# Fitting a Minibinder to a DUF5348 Protein

A phenylalanine sits on a strand of our target, a DUF5348 domain-containing protein from the Terrabacteria group. That strand and the nearby helices and loops form the site for a 64-residue helical minibinder.

Target sequence: MSAFLGPIHARMYGKVQAVNALADTIAAFSDAQSWTSALLTDLRASLPAPSGTLEQVIDLSQIHASLSGLVDQAERRLAFAVTHAIASDAAHIQDLCTLMENQGAQAAPQTTESCVAAWQTMDTYWLDGMPCDGGVQFLQTEPDEVIWSVHGQHPTPDYWTLRIHWMQGFCTKLHLRLEMLNDNTFRLTQEG

Starting binder: GLNIEEIFKYIETHPDEEEIVDILEKKYSTEELGELAEQAKNSSQAEYAFLAIQFINKALERRQ

The two are predicted to dock like this:
Amino acid sequence: MSAFLGPIHARMYGKVQAVNALADTIAAFSDAQSWTSALLTDLRASLPAPSGTLEQVIDLSQIHASLSGLVDQAERRLAFAVTHAIASDAAHIQDLCTLMENQGAQAAPQTTESCVAAWQTMDTYWLDGMPCDGGVQFLQTEPDEVIWSVHGQHPTPDYWTLRIHWMQGFCTKLHLRLEMLNDNTFRLTQEG
Amino acid sequence: GLNIEEIFKYIETHPDEEEIVDILEKKYSTEELGELAEQAKNSSQAEYAFLAIQFINKALERRQ
């Protein structure tokens, strides 16, 4: 019986926090655009994010179930924010894509040592299910080229449109080229 | 044979990074750690692979 938390759990909680922060950002942006009047308040009331350290929010007798619940809640919070932000006008998605590009650029470091290092930093901001779910598969991992596939389900149909724009903002900041090779496979290379 | 899943198991079962790095340093040669890092890069378990590569690199740094 394990009663302790390790590095994998800390990594997953960091991603949960990043996605929850993005959901709040989208909701606040929608309110600031007057697309909604109280979306951030409604999001926080109906789907509250965890408050505290990993040790404070996890049930140590059910570590996997607790963490899975935090992942699911973060995904639902993001979906809630997006769905309500575009409910009055689907064209709002275009402004959300611009917001995502700006968020990705802000998350990017000033420089990167390699495409692998850039990918690893980018990955700390997003969830692809639990670690054991195989939500991401590497197909190529070289200093100048990363190819990976994604296999998760997400609760809004706009999820990947927004994530791709975030990744594009991140990659453009670092002078990296992001390509979509098919519906679920991405390629990251250095710009010449 | 060398199997990166063994390192993933250490990551899952040990609470402290320093303890994991210590195990890797004591159990594997420099050449074995390099091979395990390559296996991690091709793994379908990206979150474990990322941590494994970090811990392998720290074990290698201790030898320098």

Every structure and binding outcome here is computed, not measured. Each variant modifies the best design so far and is compared with it. Replacements are always in the binder, and the residues they contact are the target's.

## 1. Positions 42 and 43

Problem: Binder residues Asn42 and Ser43 graze the target's Phe138. Suppose we put glutamate in place of Asn42 and aspartate in place of Ser43. Is that a predicted upgrade?

Solution: No, more of a wash, so the starting design stays. Asp43 gains a backbone hydrogen bond with Phe138, but the binder's Glu47 loses packing against Arg11 and Met12, perhaps cancelling the gain.

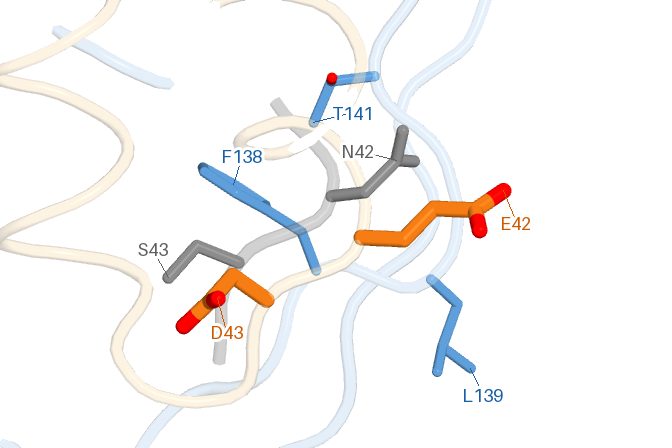
Glu42 and Asp43 near the target's Phe138 and Leu139, with old side chains gray, new ones orange and target residues blue. Throughout, dashed lines are the polar contacts of just the one model drawn; the discussion ignores those that don't recur across predictions.

## 2. Positions 11 and 50

Problem: Ile11, in helix 1, brushes the target's Pro7 and Ile8; Phe50, in helix 4, packs against Arg11 and Gln120. Are leucine in place of Ile11 and isoleucine in place of Phe50 worth keeping?

Solution: Yes, predicted binding improves greatly, and both carry forward. Leu11 packs against Ile8 and shares a backbone hydrogen bond with it. Ile50 nestles against Trp119, Gln120 and Phe138, while the binder's Ser43 and Ala46 gain backbone bonds with Phe138 and Val136. The smaller isoleucine may let the binder settle against the strand, though either replacement could be responsible.

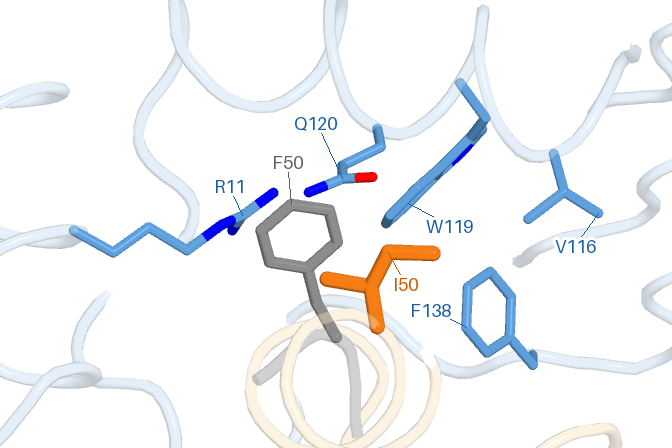
Isoleucine in place of Phe50, with the target's Arg11, Trp119, Gln120 and Phe138.

## 3. Positions 46 and 54

Problem: In helix 4, Ala46 lies against the target's Val136, Gln137 and Phe138, and Gln54 hydrogen-bonds to Gln120. Would methionine in place of Ala46 and threonine in place of Gln54 beat the best design so far?

Solution: Probably not; the prediction falls far short. Met46 reaches Trp119 and Asp123, but Thr54 holds no steady contact, and the binder's Lys41 and Ser43 lose bonds to the strand. Methionine's bulk may pry the two apart.

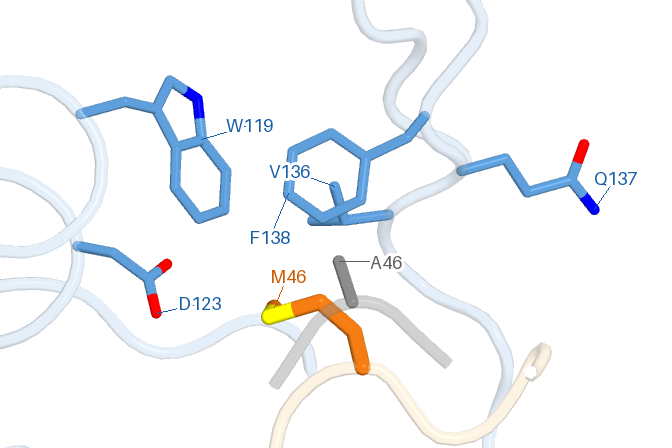
Methionine in place of Ala46, with the target's Trp119, Asp123, Val136 and Phe138.

## 4. Positions 41, 45 and 48

Problem: Lys41 hydrogen-bonds with the target's Thr141 and forms a salt bridge with Glu142. Gln45 grazes Cys132, and Tyr48 packs against Ile8, Pro131 and Cys132. Do serine in place of Lys41, phenylalanine in place of Gln45 and glycine in place of Tyr48 improve predicted binding?

Solution: They are a major liability, leaving no reliable modelled complex. Serine cannot sustain the salt bridge, and glycine removes a ring and can weaken helix 4; either might matter.

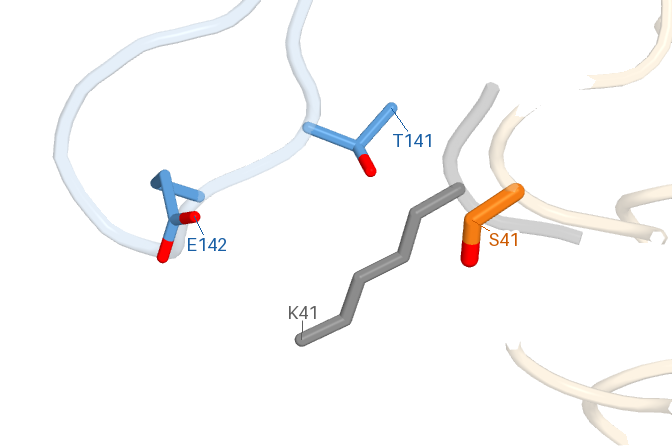
Serine in place of Lys41, with the target's Thr141 and Glu142.

## 5. Positions 14, 15 and 42

Problem: Loop residues His14 and Pro15 border the target's N-terminus, with Pro15 against Phe4; Asn42 hydrogen-bonds to Leu139's backbone. Give a verdict on lysine in place of His14, tryptophan in place of Pro15 and phenylalanine in place of Asn42: tighter, looser or the same?

Solution: Much looser, by prediction, with no dependable placement. Losing proline may unsettle the loop, and phenylalanine's side chain cannot make asparagine's hydrogen bond.

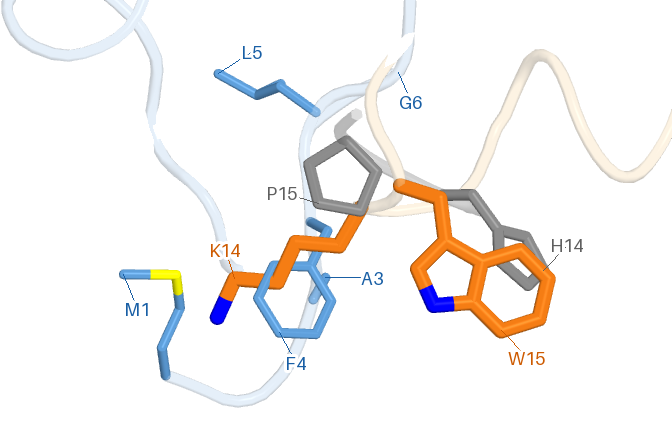
Lys14 and Trp15, overlaid on the earlier design's pose, near the target's Phe4, Leu5 and Gly6.

## 6. Positions 12 and 43

Problem: Glu12 rests against the target's Ile8 and His9, and Ser43 shares a backbone bond with Phe138. Suppose we try leucine in place of Glu12 and glycine in place of Ser43. An upgrade?

Solution: No, a steep predicted downgrade, and the binder's position becomes uncertain. Glycine may make the strand-binding loop too flexible, or His9 may favor an acidic neighbor.

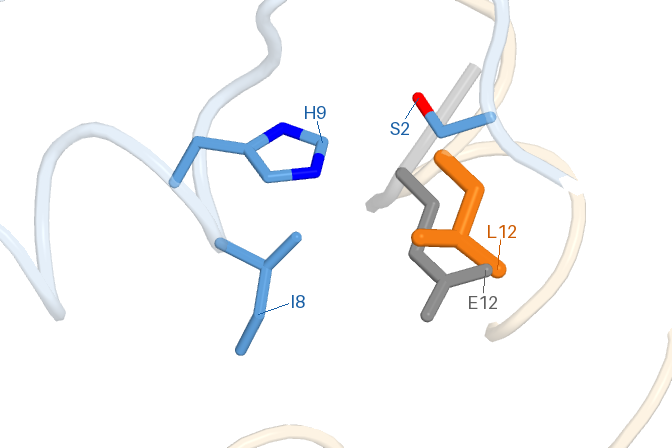
Leucine in place of Glu12, with the target's Ile8 and His9.

## 7. Positions 13, 15 and 48

Problem: Thr13 skims the target's Phe4, Pro15 packs against it, and Tyr48 covers Ile8, Pro131 and Cys132. Are aspartates in place of Thr13 and Pro15, with leucine in place of Tyr48, worth keeping?

Solution: No, predicted binding declines sharply, with no convincing arrangement. Two charges probably suit the greasy Phe4 poorly, and leucine lacks tyrosine's broad face.

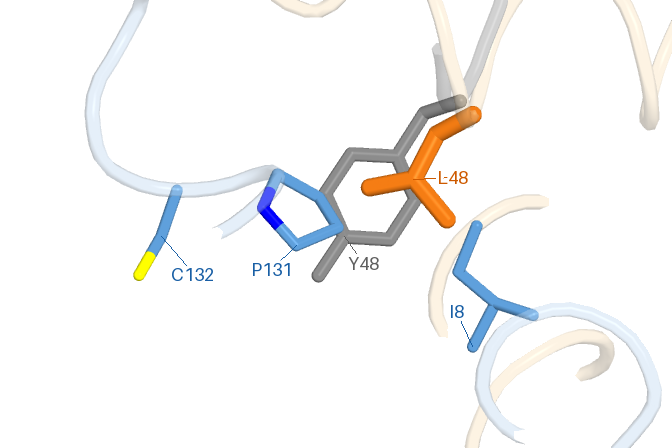
Leucine in place of Tyr48, with the target's Ile8, Pro131 and Cys132.

## 8. Positions 20 and 44

Problem: Ile20, in helix 2, touches the target's Pro7, and loop residue Ser44 touches Gln137. Would valine in place of Ile20 and lysine in place of Ser44 beat the best design so far?

Solution: Most likely, yes: predicted binding improves, and both carry forward. Val20 has no steady contact, and Lys44 still touches Gln137. Lysine offers a longer packing surface, but the contacts don't clearly explain the gain.

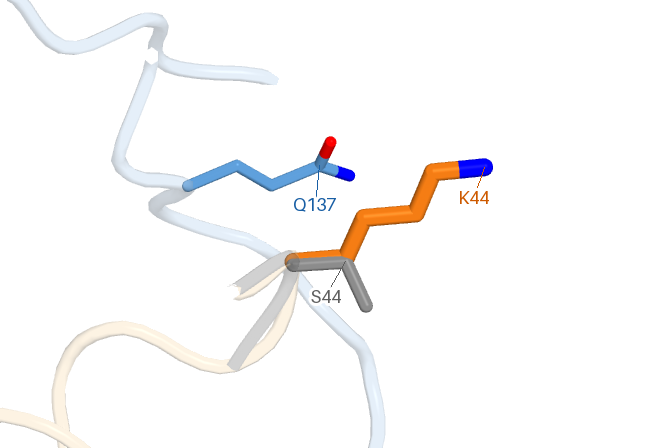
Lysine in place of Ser44, with the target's Gln137.

## 9. Positions 42, 45 and 47

Problem: Asn42 now only grazes the target's strand, and Gln45 hydrogen-bonds to Cys132's backbone. Glu47 forms a salt bridge with Lys15 but lies near the acidic Asp123 and Asp128. Do histidine in place of Asn42, tyrosine in place of Gln45 and threonine in place of Glu47 help or hurt?

Solution: They improve predicted binding, and all three carry forward. Tyr45 packs against Cys132 and Gly134, Thr47 against Pro131, and His42 stays peripheral. Ring packing and relief from charge repulsion may outweigh the lost salt bridge and hydrogen bonds.

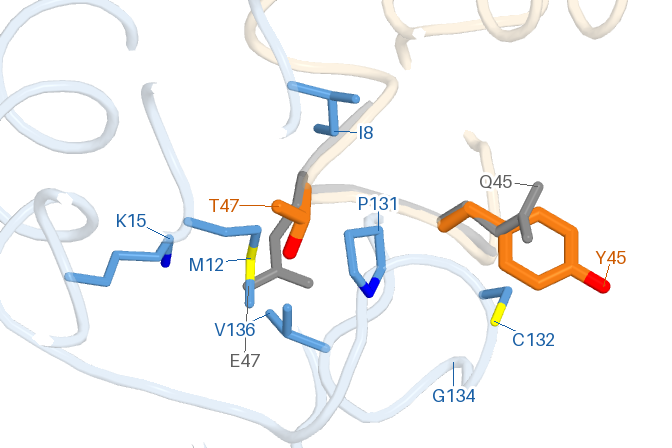
Tyr45 and Thr47, with the target's Lys15, Pro131, Cys132 and Gly134.

## 10. Positions 11, 46 and 55

Problem: Leu11 packs against the target's Ile8, Ala46 against the strand, and Phe55 against Pro7. Give a verdict on phenylalanines in place of Leu11 and Ala46, with leucine in place of Phe55.

Solution: Far looser in the prediction, which finds no trustworthy complex. A ring probably crowds position 46, echoing methionine, though the other replacements may contribute.

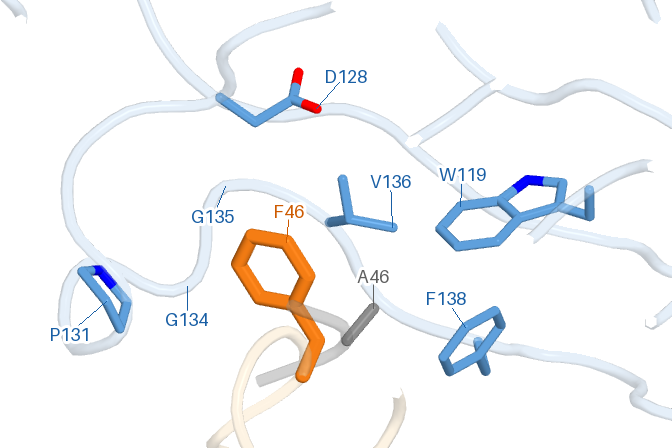
Phenylalanine in place of Ala46, with the target's Trp119, Val136 and Phe138.

## 11. Positions 11 and 51

Problem: Leu11 meets the target's Ile8, while Leu51, in helix 4, packs against Pro7, Ile8 and Arg11. Suppose we use methionine in place of Leu11 and alanine in place of Leu51. An upgrade?

Solution: No, a predicted downgrade. Met11 preserves leucine's contacts, but Ala51 merely brushes Arg11, suggesting that lost hydrophobic packing at position 51 is the cost.

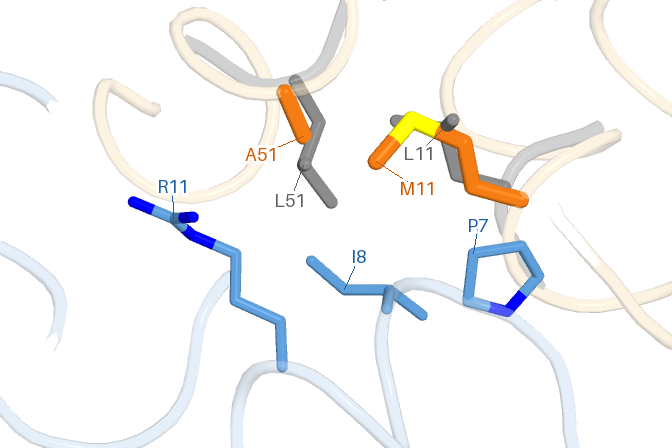
Met11 and Ala51, with the target's Pro7, Ile8 and Arg11.

## 12. Positions 11, 48 and 51

Problem: Leu11, Tyr48 and Leu51 all pack against the target's Ile8. Are phenylalanine in place of Leu11, valine in place of Tyr48 and alanine in place of Leu51 worth keeping?

Solution: No, predicted binding drops steeply, without a settled pose. Shrinking two side chains probably opens a gap around Ile8 that Phe11 cannot fill.

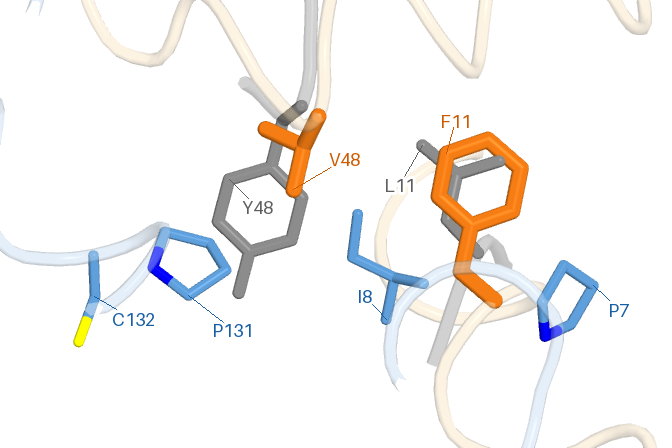
Phe11 and Val48, with the target's Pro7, Ile8 and Pro131.

## 13. Positions 12, 44 and 48

Problem: Glu12 touches the target's Ile8 and His9, Lys44 touches Gln137, and Tyr48 spans Ile8 and Pro131. Would arginine in place of Glu12, tryptophan in place of Lys44 and phenylalanine in place of Tyr48 come out ahead?

Solution: Probably not; predicted binding falls short. Phe48 keeps its contacts and Trp44 adds His151, but Arg12 loses His9 and the binder's Leu11 stops packing against Ile8. The charge reversal may disturb helix 1's fit.

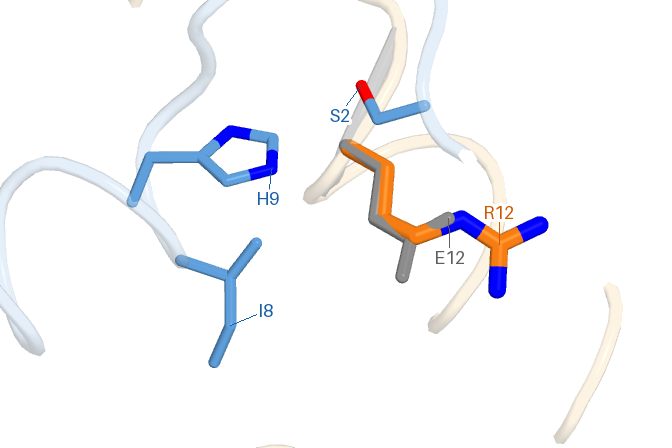
Arginine in place of Glu12, with the target's Ile8 and His9.

## 14. Positions 17, 48 and 51

Problem: Glu17, in helix 2, skims the target's Pro7, while Tyr48 and Leu51 flank Ile8. Do aspartate in place of Glu17, phenylalanine in place of Tyr48 and histidine in place of Leu51 help or hurt?

Solution: They are a large predicted liability. Asp17 and Phe48 keep their predecessors' contacts, but His51 loses Ile8, as alanine did. A polar ring seems ill suited to this hydrophobic patch.

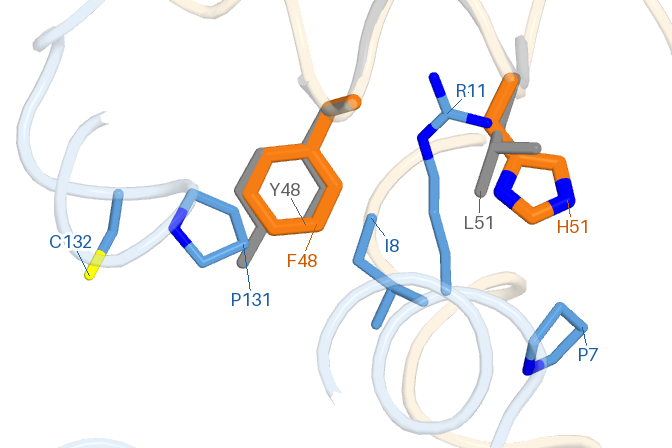
Phe48 and His51, with the target's Pro7, Ile8, Arg11 and Pro131.

## 15. Positions 17 and 49

Problem: Glu17 grazes the target's Pro7, and Ala49, in helix 4, sits against Phe138. Give a verdict on serine in place of Glu17 and leucine in place of Ala49.

Solution: Much looser, by prediction, with no credible docking. Since Glu17 makes so little contact, leucine crowding Phe138 is the likelier cause.

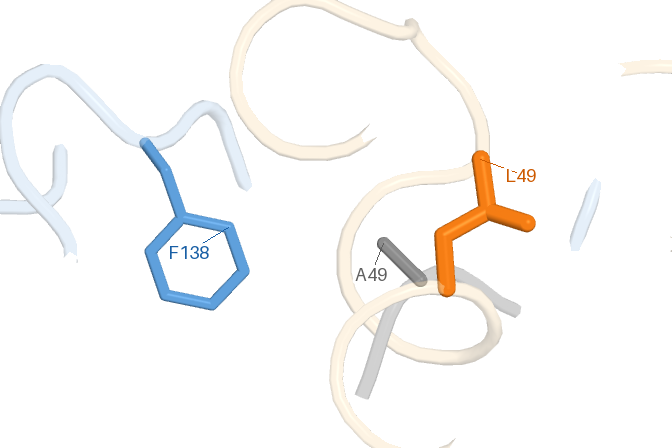
Leucine in place of Ala49, with the target's Phe138.

## 16. Positions 41 and 44

Problem: Lys41, in helix 3, packs against and hydrogen-bonds with the target's Thr141; Lys44 rests on Gln137. Suppose we put leucine in place of Lys41 and arginine in place of Lys44. An upgrade?

Solution: No, a large predicted downgrade. The contacts persist and don't explain it, though losing a positive charge near the target's Glu142 could matter.

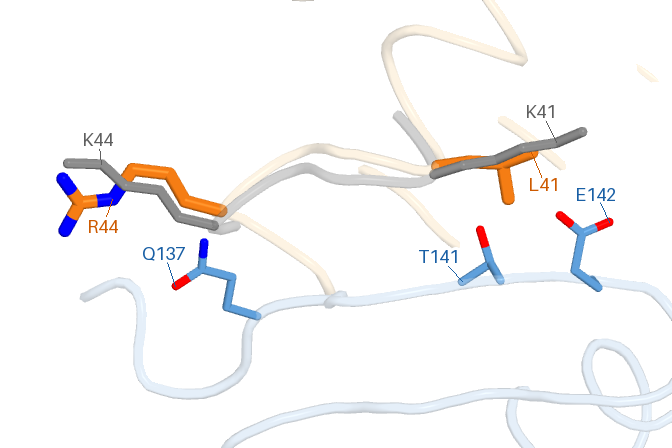
Leu41 and Arg44, with the target's Gln137, Thr141 and Glu142.

## 17. Positions 40 and 46

Problem: Ala40, in helix 3, brushes the target's Phe138, and Ala46 hugs the same strand. Are lysine in place of Ala40 and arginine in place of Ala46 worth keeping?

Solution: No, predicted binding declines heavily, and no reliable complex emerges. As with methionine and phenylalanine, position 46 probably lacks room for arginine.

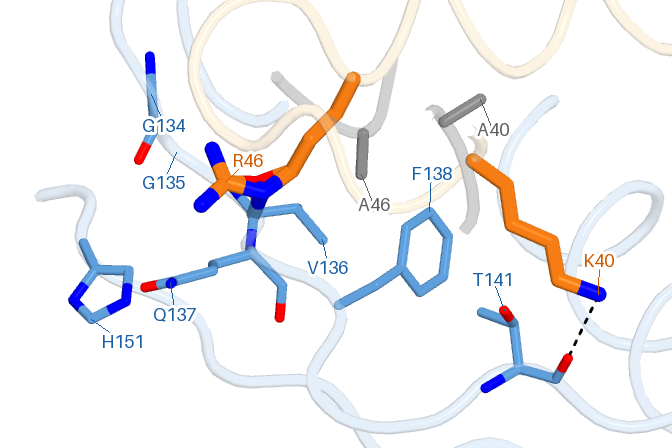
Lys40 and Arg46, with the target's Val136, Gln137 and Phe138.

## 18. Positions 12 and 50

Problem: Glu12 lies against the target's Ile8 and His9, and Ile50 against Trp119, Gln120 and Phe138. Would lysines in place of Glu12 and Ile50 beat the best design so far?

Solution: Probably not; the prediction falls far short and leaves the pose unresolved. Lys50 would bring a charge into an aromatic pocket near the target's positive Arg11, and the reversal at position 12 may add to the cost.

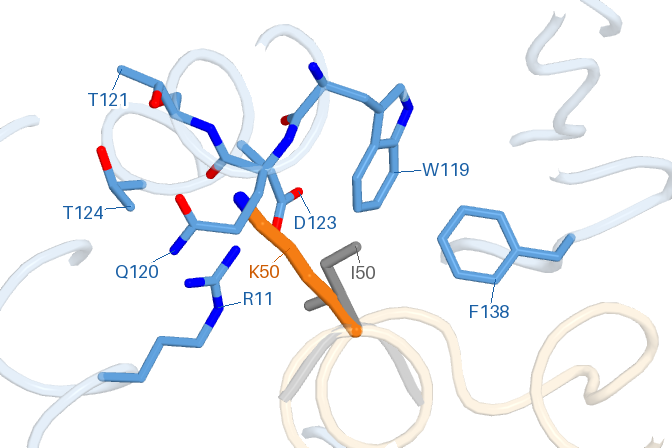
Lysine in place of Ile50, overlaid on the earlier design's pose, with the target's Arg11, Trp119 and Phe138.

## What the target wants

The best design overall is variant 9, which includes the replacements from variants 2 and 8. It is predicted to bind far better than the start, with a confidently modelled interface.

Final binder: GLNIEEIFKYLETHPDEEEVVDILEKKYSTEELGELAEQAKHSKYATYAILAIQFINKALERRQ

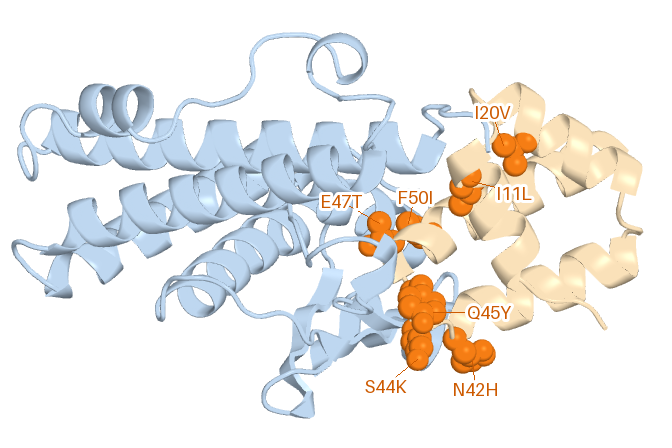
The final complex, with the target pale blue, the binder pale orange and side chains that differ from the start as orange spheres.

Because replacements came in groups, preferences at single positions remain inferences. Along the target's strand, the predictions favor a close fit: backbone bonds from the binder's Ser43 and Ala46, alanines at 46 and 49, and Lys41 and Lys44 alongside. They favor the binder's compact, hydrophobic Ile50 against Trp119 and Phe138, with Gln54 bonding to Gln120.

Around the target's Pro7 and Ile8, they favor the binder's hydrophobic Leu11, Tyr48, Leu51 and Phe55, with Glu12 beside His9. Along the target's Pro131 to Gly134, they favor the binder's aromatic Tyr45 and neutral Thr47.

In the binder, they argue against bulk at 46 or 49, positive charge at 12 or 50, a small or polar residue at 51, and giving up Pro15, Lys41 or the ring at 48.